# Antibody mutations against a Campylobacter coli glycosyltransferase

The surface this antibody Fv covered was a patch of helix, exposed strand and flanking loops on a glycosyltransferase family 2 protein from Campylobacter coli, possibly a single domain of it. All structures and outcomes here were computed, and none was measured.

Target: MEIKYDVSIIVPVYNRENLIKPCIDSINAQTLDKSRWEVIFVDDASTDGSVEVIEKLINENINYRIIKREIPSGNASAPRNEGIKASLGKYVFFFGLR

Starting Fv: VH: QVQLQESGPGLVKPSETLSLTCTVSGGSINGVRLYWGWIRQPPGKGLEWIGSIDFSGSTNYNPSLKSRVTISVDTSKNQFSLKMNSMTAADTAVYYCARTITNIEFYDGAVILGNNDYWGQGTLVTVSS VL: QSALTQPPSVSGAPGQRVAISCTGSSASISKYSRVHWYQQLPRTAPKLLIYGSKNRPSGVPDRFSGSQSGTSASLVITGLQPEDEADYFCQSFDRSLRTIVFGTGTKVTVL

Structure prediction before any mutation:
Amino acid sequence: MEIKYDVSIIVPVYNRENLIKPCIDSINAQTLDKSRWEVIFVDDASTDGSVEVIEKLINENINYRIIKREIPSGNASAPRNEGIKASLGKYVFFFGLR
Amino acid sequence: QVQLQESGPGLVKPSETLSLTCTVSGGSINGVRLYWGWIRQPPGKGLEWIGSIDFSGSTNYNPSLKSRVTISVDTSKNQFSLKMNSMTAADTAVYYCARTITNIEFYDGAVILGNNDYWGQGTLVTVSS
Amino acid sequence: QSALTQPPSVSGAPGQRVAISCTGSSASISKYSRVHWYQQLPRTAPKLLIYGSKNRPSGVPDRFSGSQSGTSASLVITGLQPEDEADYFCQSFDRSLRTIVFGTGTKVTVL
Repeated sequence: MEIKYDVSIIVPVYNRENLIKPCIDSINAQTLDKSRWEVIFVDDASTDGSVEVIEKLINENINYRIIKREIPSGNASAPRNEGIKASLGKYVFFFGLR
Repeated sequence: QVQLQESGPGLVKPSETLSLTCTVSGGSINGVRLYWGWIRQPPGKGLEWIGSIDFSGSTNYNPSLKSRVTISVDTSKNQFSLKMNSMTAADTAVYYCARTITNIEFYDGAVILGNNDYWGQGTLVTVSS
Repeated sequence: QSALTQPPSVSGAPGQRVAISCTGSSASISKYSRVHWYQQLPRTAPKLLIYGSKNRPSGVPDRFSGSQSGTSASLVITGLQPEDEADYFCQSFDRSLRTIVFGTGTKVTVL
């Protein structure tokens, strides 16, 4: 496991296409250097435009990424666990559905 | 700002091994969403993907070429390389290196390789006796 | 291998509209396997023109647009210019083969 960032922000997503951009704007408003953190969206089989919105944002932000499930997990902890497993940050924070 | 440049011999004898190197400048080869690929184009014809490698050394190869191809990465030199065995005249082509961005990752570790946003200028490799 | 299908050529006069189709399968073009487009001027490397089926990178004129429907995609050039004369390739990812696949290529001729 290679640590590349100070912080990983895990953002669980389910059918929140209208909240993705405000979420990113809130994260980007921080004073911390963006090279020191990553954002991992964890999509739990969204059926709205959530994945499309995320795909456009991550094409322009190389340190952001998406992990996706095609079938809902049925497990509230699964998106968080998948985000932690994929993270490359020294510290892990959760943001989103709340 | 990221630039890629192919280097290697332009002439290869039949049955021998092609060896090409791509040097990456203006950015690190160690990007999480980045794959480093080789693509070829026979004169007057279309594009054929050969294979790609990520910073961890994980490779994907075109199944039709897989038995002859090895792609490797040297992070200390910010380079990646192609070796292709048993060259024939049908392998005469312009060889490009390119940076590929991962489009989507899935829970099971599957990925969708996306667009090729930076390309080298290409190098012509001729296979001739 | 399996390639995405494009018409071999299309043509138009300056100022006209041309469209280039790119046809795949459910494995190669789908909700998550988007289509990317490249312009290749004579004797140059391909250049990314459209990504994610419809998005233009910085510096690409808005007369280029892309769309995707089902297992097919389209590149449209409006206001055709002489400098648009080039080869155009589509590209996607085939999820069944786990491979990058390119289209067969389309030569655009400006009359």

Numbering runs sequentially along each chain. Antibody residues are marked heavy-chain or light-chain, and unmarked residues are the target's. The starting Fv was the first lead.

## Heavy-chain V32->Y and E105->Q

Heavy-chain V32 (CDR-H1) rested against K4, R65 and L88. Heavy-chain E105 (CDR-H3) made a salt bridge to R65, touched I67 and hydrogen-bonded to K68 through the backbone. Checked in silico, the mutant looked like a downgrade. Tyrosine retained only L88, and glutamine only backbone bonds, to I66 and K68. Both let go of R65, which may explain the loss.

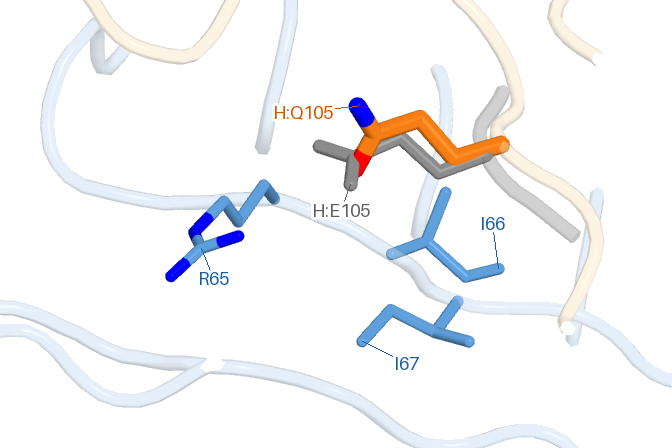
Heavy-chain E105->Q near R65, I66 and I67, with the old side chain gray, the new one orange and the target blue. These views use one predicted model apiece and draw its polar contacts as dashes; the text follows the consensus of the predictions, so the two can differ.

## Heavy-chain E105->Y and light-chain Y32->G

This replaced the same glutamate plus light-chain Y32 (CDR-L1), which hydrogen-bonded to K68 and lay against E70. When the pair was modeled, the complex was strongly destabilized. No reliable pose emerged, so blaming the missing charge or the missing light-chain ring would be guesswork.

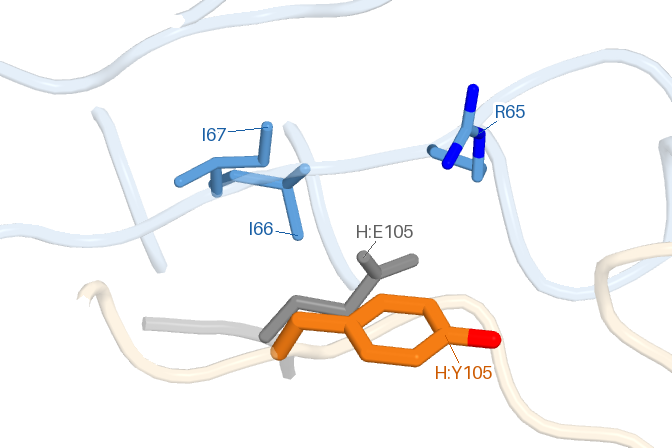
Heavy-chain E105->Y near R65, I66 and I67.

## Heavy-chain N103->I and light-chain R34->K

Heavy-chain N103 (CDR-H3) grazed E55, I58 and I66, while light-chain R34 (CDR-L1) formed a salt bridge with E55. Predicted affinity fell sharply, and the pose was uncertain. Lysine keeps the charge but lacks arginine's reach and broad hydrogen-bonding group, which might have mattered.

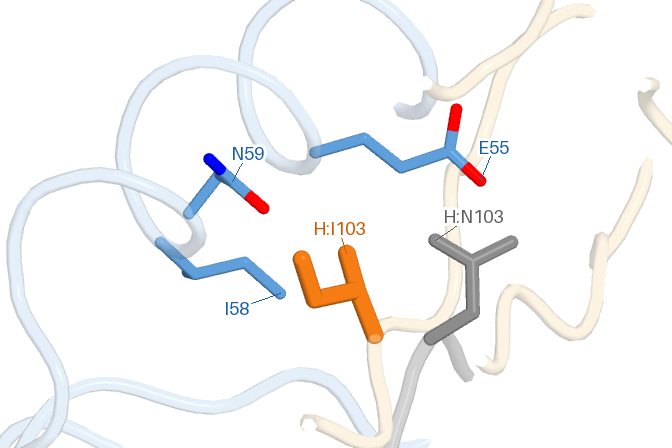
Heavy-chain N103->I overlaid on the earlier pose, near E55, I58 and N59.

## Heavy-chain V32->P and light-chain P57->R

The valine sat against K4, R65 and L88, and light-chain P57 (CDR-L2) had no consistent contact. Modeled binding came out stronger than for the current lead, so both mutations were kept. Proline touched R65 and L88, and the arginine found no steady partner. The contacts did not explain the gain, though proline may have stiffened CDR-H1.

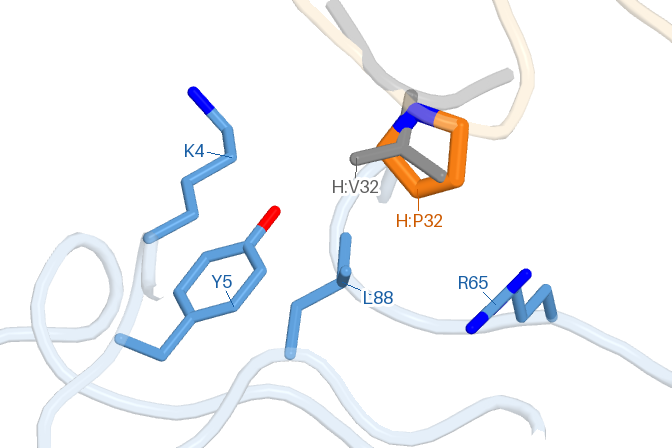
Heavy-chain V32->P near K4, R65 and L88.

## Heavy-chain R33->E and light-chain Y51->F

Heavy-chain R33 (CDR-H1) hydrogen-bonded to the backbone of I58, N61 and Y64 and lay along I58, I62 and R65. Light-chain Y51, in the framework, touched N59. The pair probably impaired binding severely, by the prediction, and gave no trustworthy pose. Glutamate cannot donate hydrogen bonds to backbone carbonyls, making it the likelier culprit.

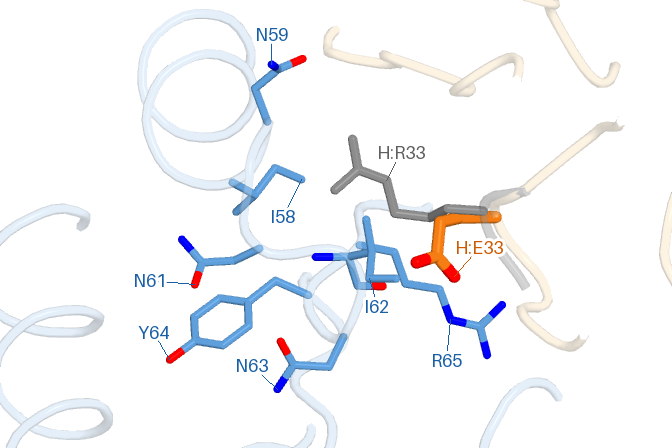
Heavy-chain R33->E overlaid on the earlier pose, near I58, N61, I62 and Y64.

## Heavy-chain Y107->E and light-chain N55->Q

Heavy-chain Y107 (CDR-H3) touched R69 and E82 and made a backbone bond with K68. Light-chain N55 (CDR-L2) rested on K56. In silico this looked like a wash, and the lead stayed. Glutamate kept the backbone bond and added a salt bridge to R69, while glutamine hydrogen-bonded to K56. Those gains may have been offset by lost packing on E82 and between heavy-chain I104 and K68.

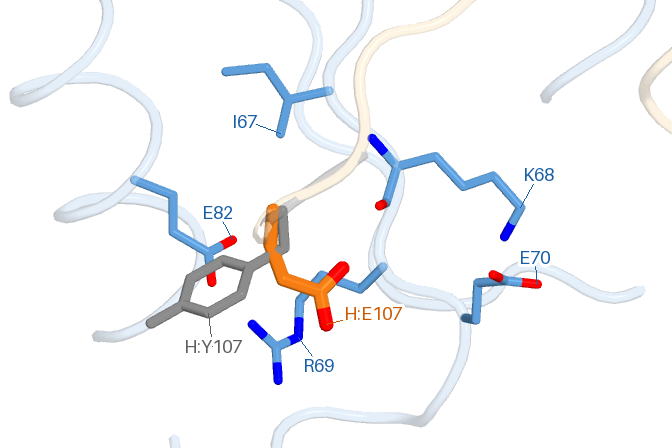
Heavy-chain Y107->E near K68, R69 and E82.

## Heavy-chain R99->V and light-chain Y32->F

Heavy-chain R99, at the base of CDR-H3, only brushed I62. Light-chain Y32 touched V51 and hydrogen-bonded to K68. Modeling this mutant greatly destabilized the complex and left its placement unresolved. The arginine may have supported the loop's shape, but its effect could not be separated from losing the tyrosine hydroxyl.

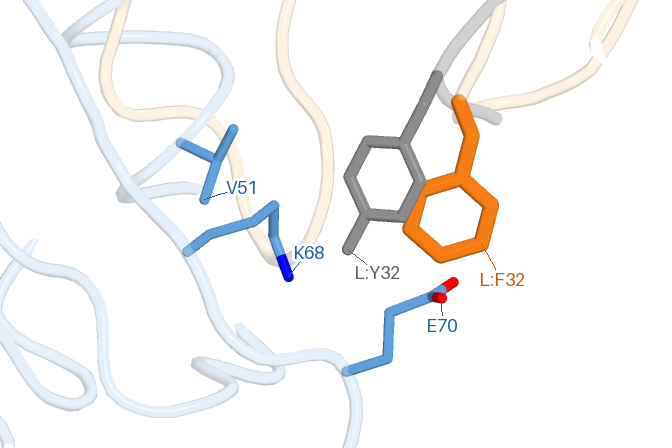
Light-chain Y32->F overlaid on the earlier pose, near V51, K68 and E70.

## Heavy-chain I104->Y and E105->R

In CDR-H3, heavy-chain I104 lay against E55 and K68, next to the glutamate that paired with R65. Predicted affinity dropped steeply, with no dependable pose. Putting a positive charge opposite R65 was a plausible cause, possibly compounded by the bulkier neighbor.

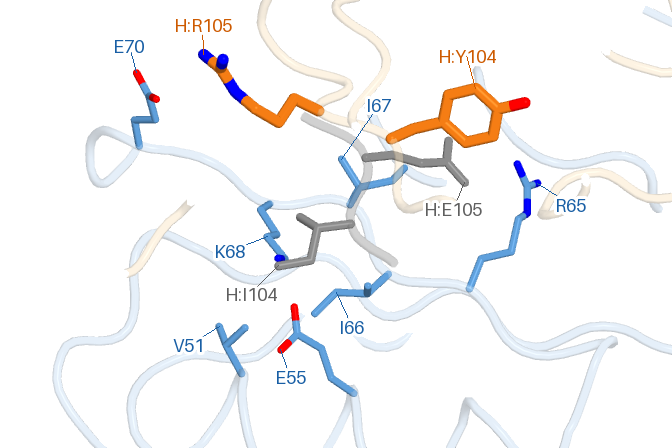
Heavy-chain I104->Y and E105->R near E55, R65 and K68.

## Heavy-chain I104->Y and E105->W

The same isoleucine and glutamate, facing E55, K68 and R65, both became aromatic. Computed binding came out weaker than for the current lead. Tyrosine hydrogen-bonded to E55, and tryptophan leaned on R65 without a salt bridge. The light-chain K54 bridge to E52 and the light-chain Y32 bond to K68 also disappeared, suggesting that the bulk shifted the interface.

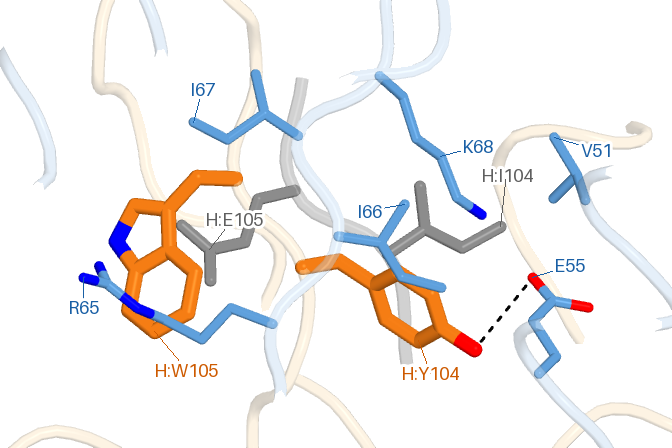
Heavy-chain I104->Y and E105->W near E55, R65, I66 and K68.

## Heavy-chain E105->Q and F106->V

Here the partner of R65 changed along with heavy-chain F106 (CDR-H3), which covered K68 and E70. This probably made no difference to predicted binding, and neither mutation was kept. Valine hardly reached the target, but glutamine now hydrogen-bonded to R65 and retained I67, unlike in the first mutant. A neutral polar partner could apparently suffice when it still engaged R65.

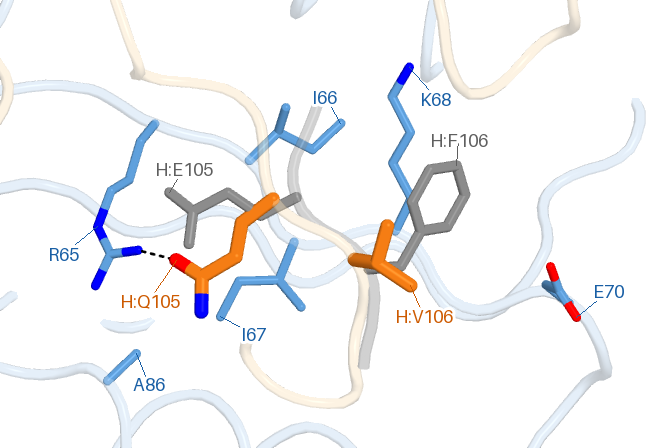
Heavy-chain E105->Q and F106->V near R65, I67, K68 and E70.

## Light-chain Y32->F and R95->Y

Light-chain Y32 hydrogen-bonded to K68, and light-chain R95 (CDR-L3) formed a salt bridge with E70. The computational check pointed to a downgrade. Phenylalanine lay on K68 and E70, the new tyrosine made no lasting contact, and heavy-chain R33 slipped off I58 and sat close to the like-charged R65. Losing the E70 bridge likely contributed.

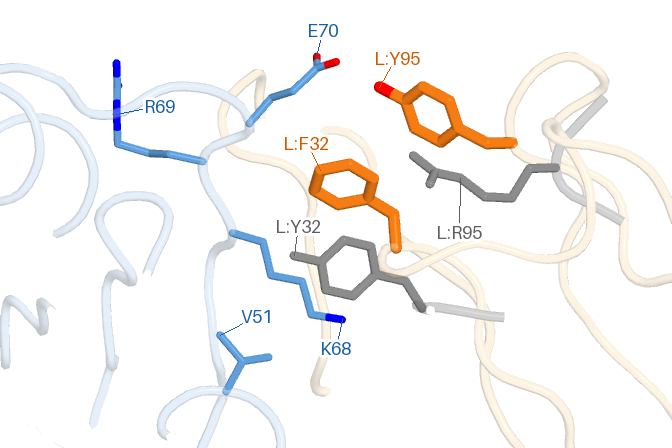
Light-chain Y32->F and R95->Y near K68, R69 and E70.

## Heavy-chain P32->L and R33->Y

The proline touched R65 and L88, and the arginine bonded to the backbone of I58, N61 and Y64. Once these mutations were modeled, the complex was heavily destabilized and could not be placed with confidence. Tyrosine presumably could not reproduce arginine's spread of hydrogen bonds, though removing the proline may also have hurt.

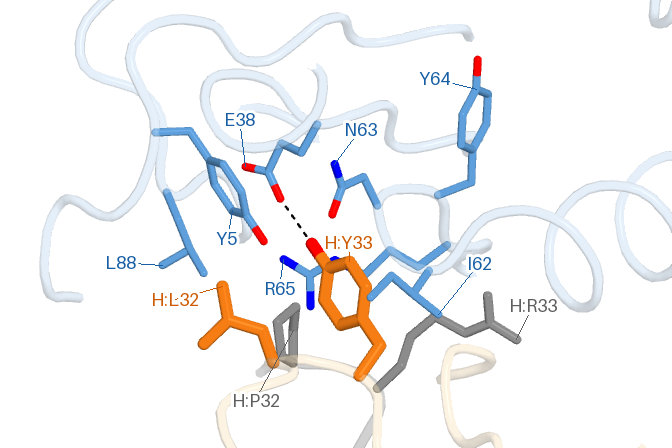
Heavy-chain P32->L and R33->Y near I62, Y64, R65 and L88.

## Heavy-chain G31->Y and Y107->P

Heavy-chain G31 (CDR-H1) skimmed K4, while heavy-chain Y107 touched R69 and E82 and bonded to the K68 backbone. Predicted affinity rose sharply, and this mutant became the current lead. The new tyrosine settled on I62, and proline on I67 and E82. Hydrophobic packing and a stiffer CDR-H3 may have outweighed the lost hydrogen bonds to K68, including the one from light-chain Y32. Neither mutation was tested alone.

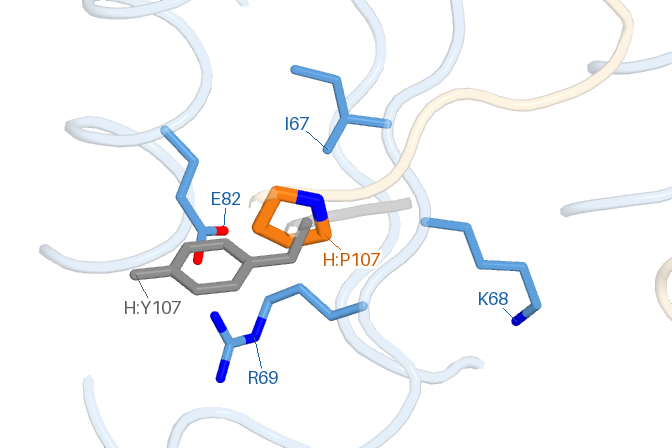
Heavy-chain Y107->P near I67, K68, R69 and E82.

## Heavy-chain E105->M and light-chain N55->W

The glutamate still paired with R65, and light-chain N55 lightly touched K56. Modeled binding came out weaker than for the current lead. Methionine preserved the backbone bonds and I67 contact, and tryptophan lay against K56. That extra packing apparently did not make up for removing the polar partner of R65.

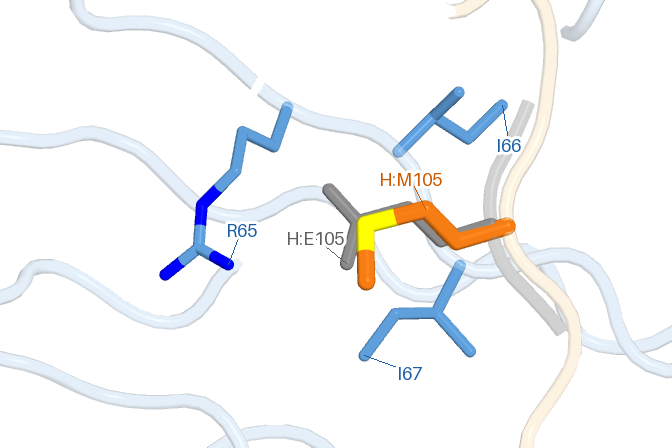
Heavy-chain E105->M near R65, I66 and I67.

## Heavy-chain I101->L and N103->T

In CDR-H3, heavy-chain I101 just reached N59, and heavy-chain N103 grazed E55, I58 and I66. The pair probably improved binding, according to the prediction, and both were carried forward. Leucine sat more firmly against N59, while threonine stayed marginal. Leucine's different branching may have fitted better, although the credit could not be divided.

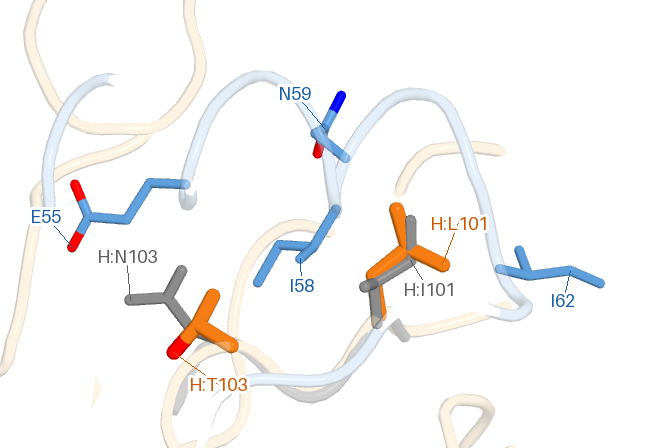
Heavy-chain I101->L and N103->T near E55, I58, N59 and I62.

## Heavy-chain F55->Y and E105->R

Heavy-chain F55 (CDR-H2) had no persistent contact, and heavy-chain E105 held its bridge to R65. In silico the mutant looked like a downgrade. Tyrosine only brushed E2 and L88. Arginine kept the backbone bonds but placed its charge beside R65, making repulsion a likely cause.

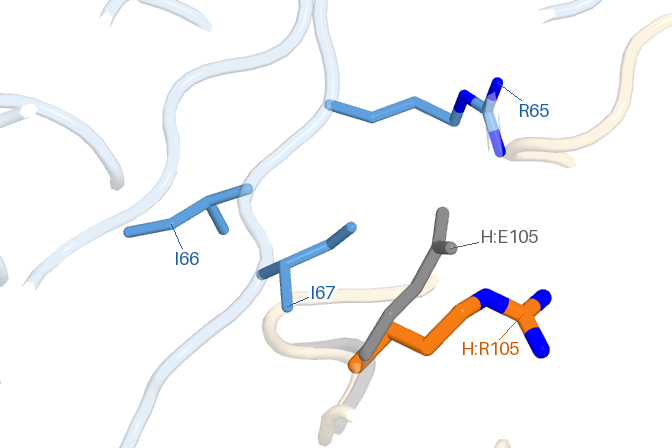
Heavy-chain E105->R near R65, I66 and I67.

## The best design and what the target wants

The best design carried heavy-chain G31->Y, V32->P, I101->L, N103->T and Y107->P, plus light-chain P57->R. It was predicted to bind far better than the start, with a confidently modeled interface.

Final Fv: VH: QVQLQESGPGLVKPSETLSLTCTVSGGSINYPRLYWGWIRQPPGKGLEWIGSIDFSGSTNYNPSLKSRVTISVDTSKNQFSLKMNSMTAADTAVYYCARTLTTIEFPDGAVILGNNDYWGQGTLVTVSS VL: QSALTQPPSVSGAPGQRVAISCTGSSASISKYSRVHWYQQLPRTAPKLLIYGSKNRRSGVPDRFSGSQSGTSASLVITGLQPEDEADYFCQSFDRSLRTIVFGTGTKVTVL

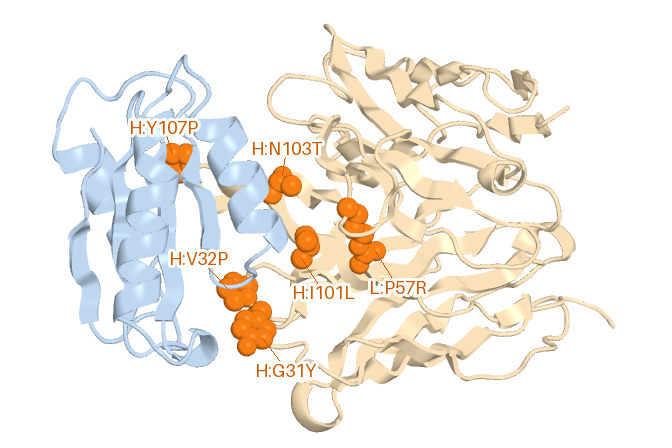
The final complex, with the target pale blue, the binder pale orange and side chains that differ from the start as orange spheres.

The predictions favored CDR-H3 running along the target's strand, with backbone bonds to I66 and K68 and glutamate at heavy-chain 105 facing R65. Glutamine was tolerated there only when it still engaged R65. They also favored arginine at heavy-chain 33 for the backbone of I58, N61 and Y64, and positive light-chain residues R34, K54 and R95 opposite E55, E52 and E70.

Around those anchors, the models preferred packing: tyrosine and proline at heavy-chain 31 and 32 over K4, I62 and L88, leucine at heavy-chain 101 against N59, and proline at heavy-chain 107 over I67, R69 and E82.

Mutants fared worse when they put a positive, aromatic or nonpolar residue at heavy-chain 105, or replaced heavy-chain R33 or R99 or light-chain Y32, R34 or R95. The predictions argue against those changes, with the caveat that each was tested alongside another mutation.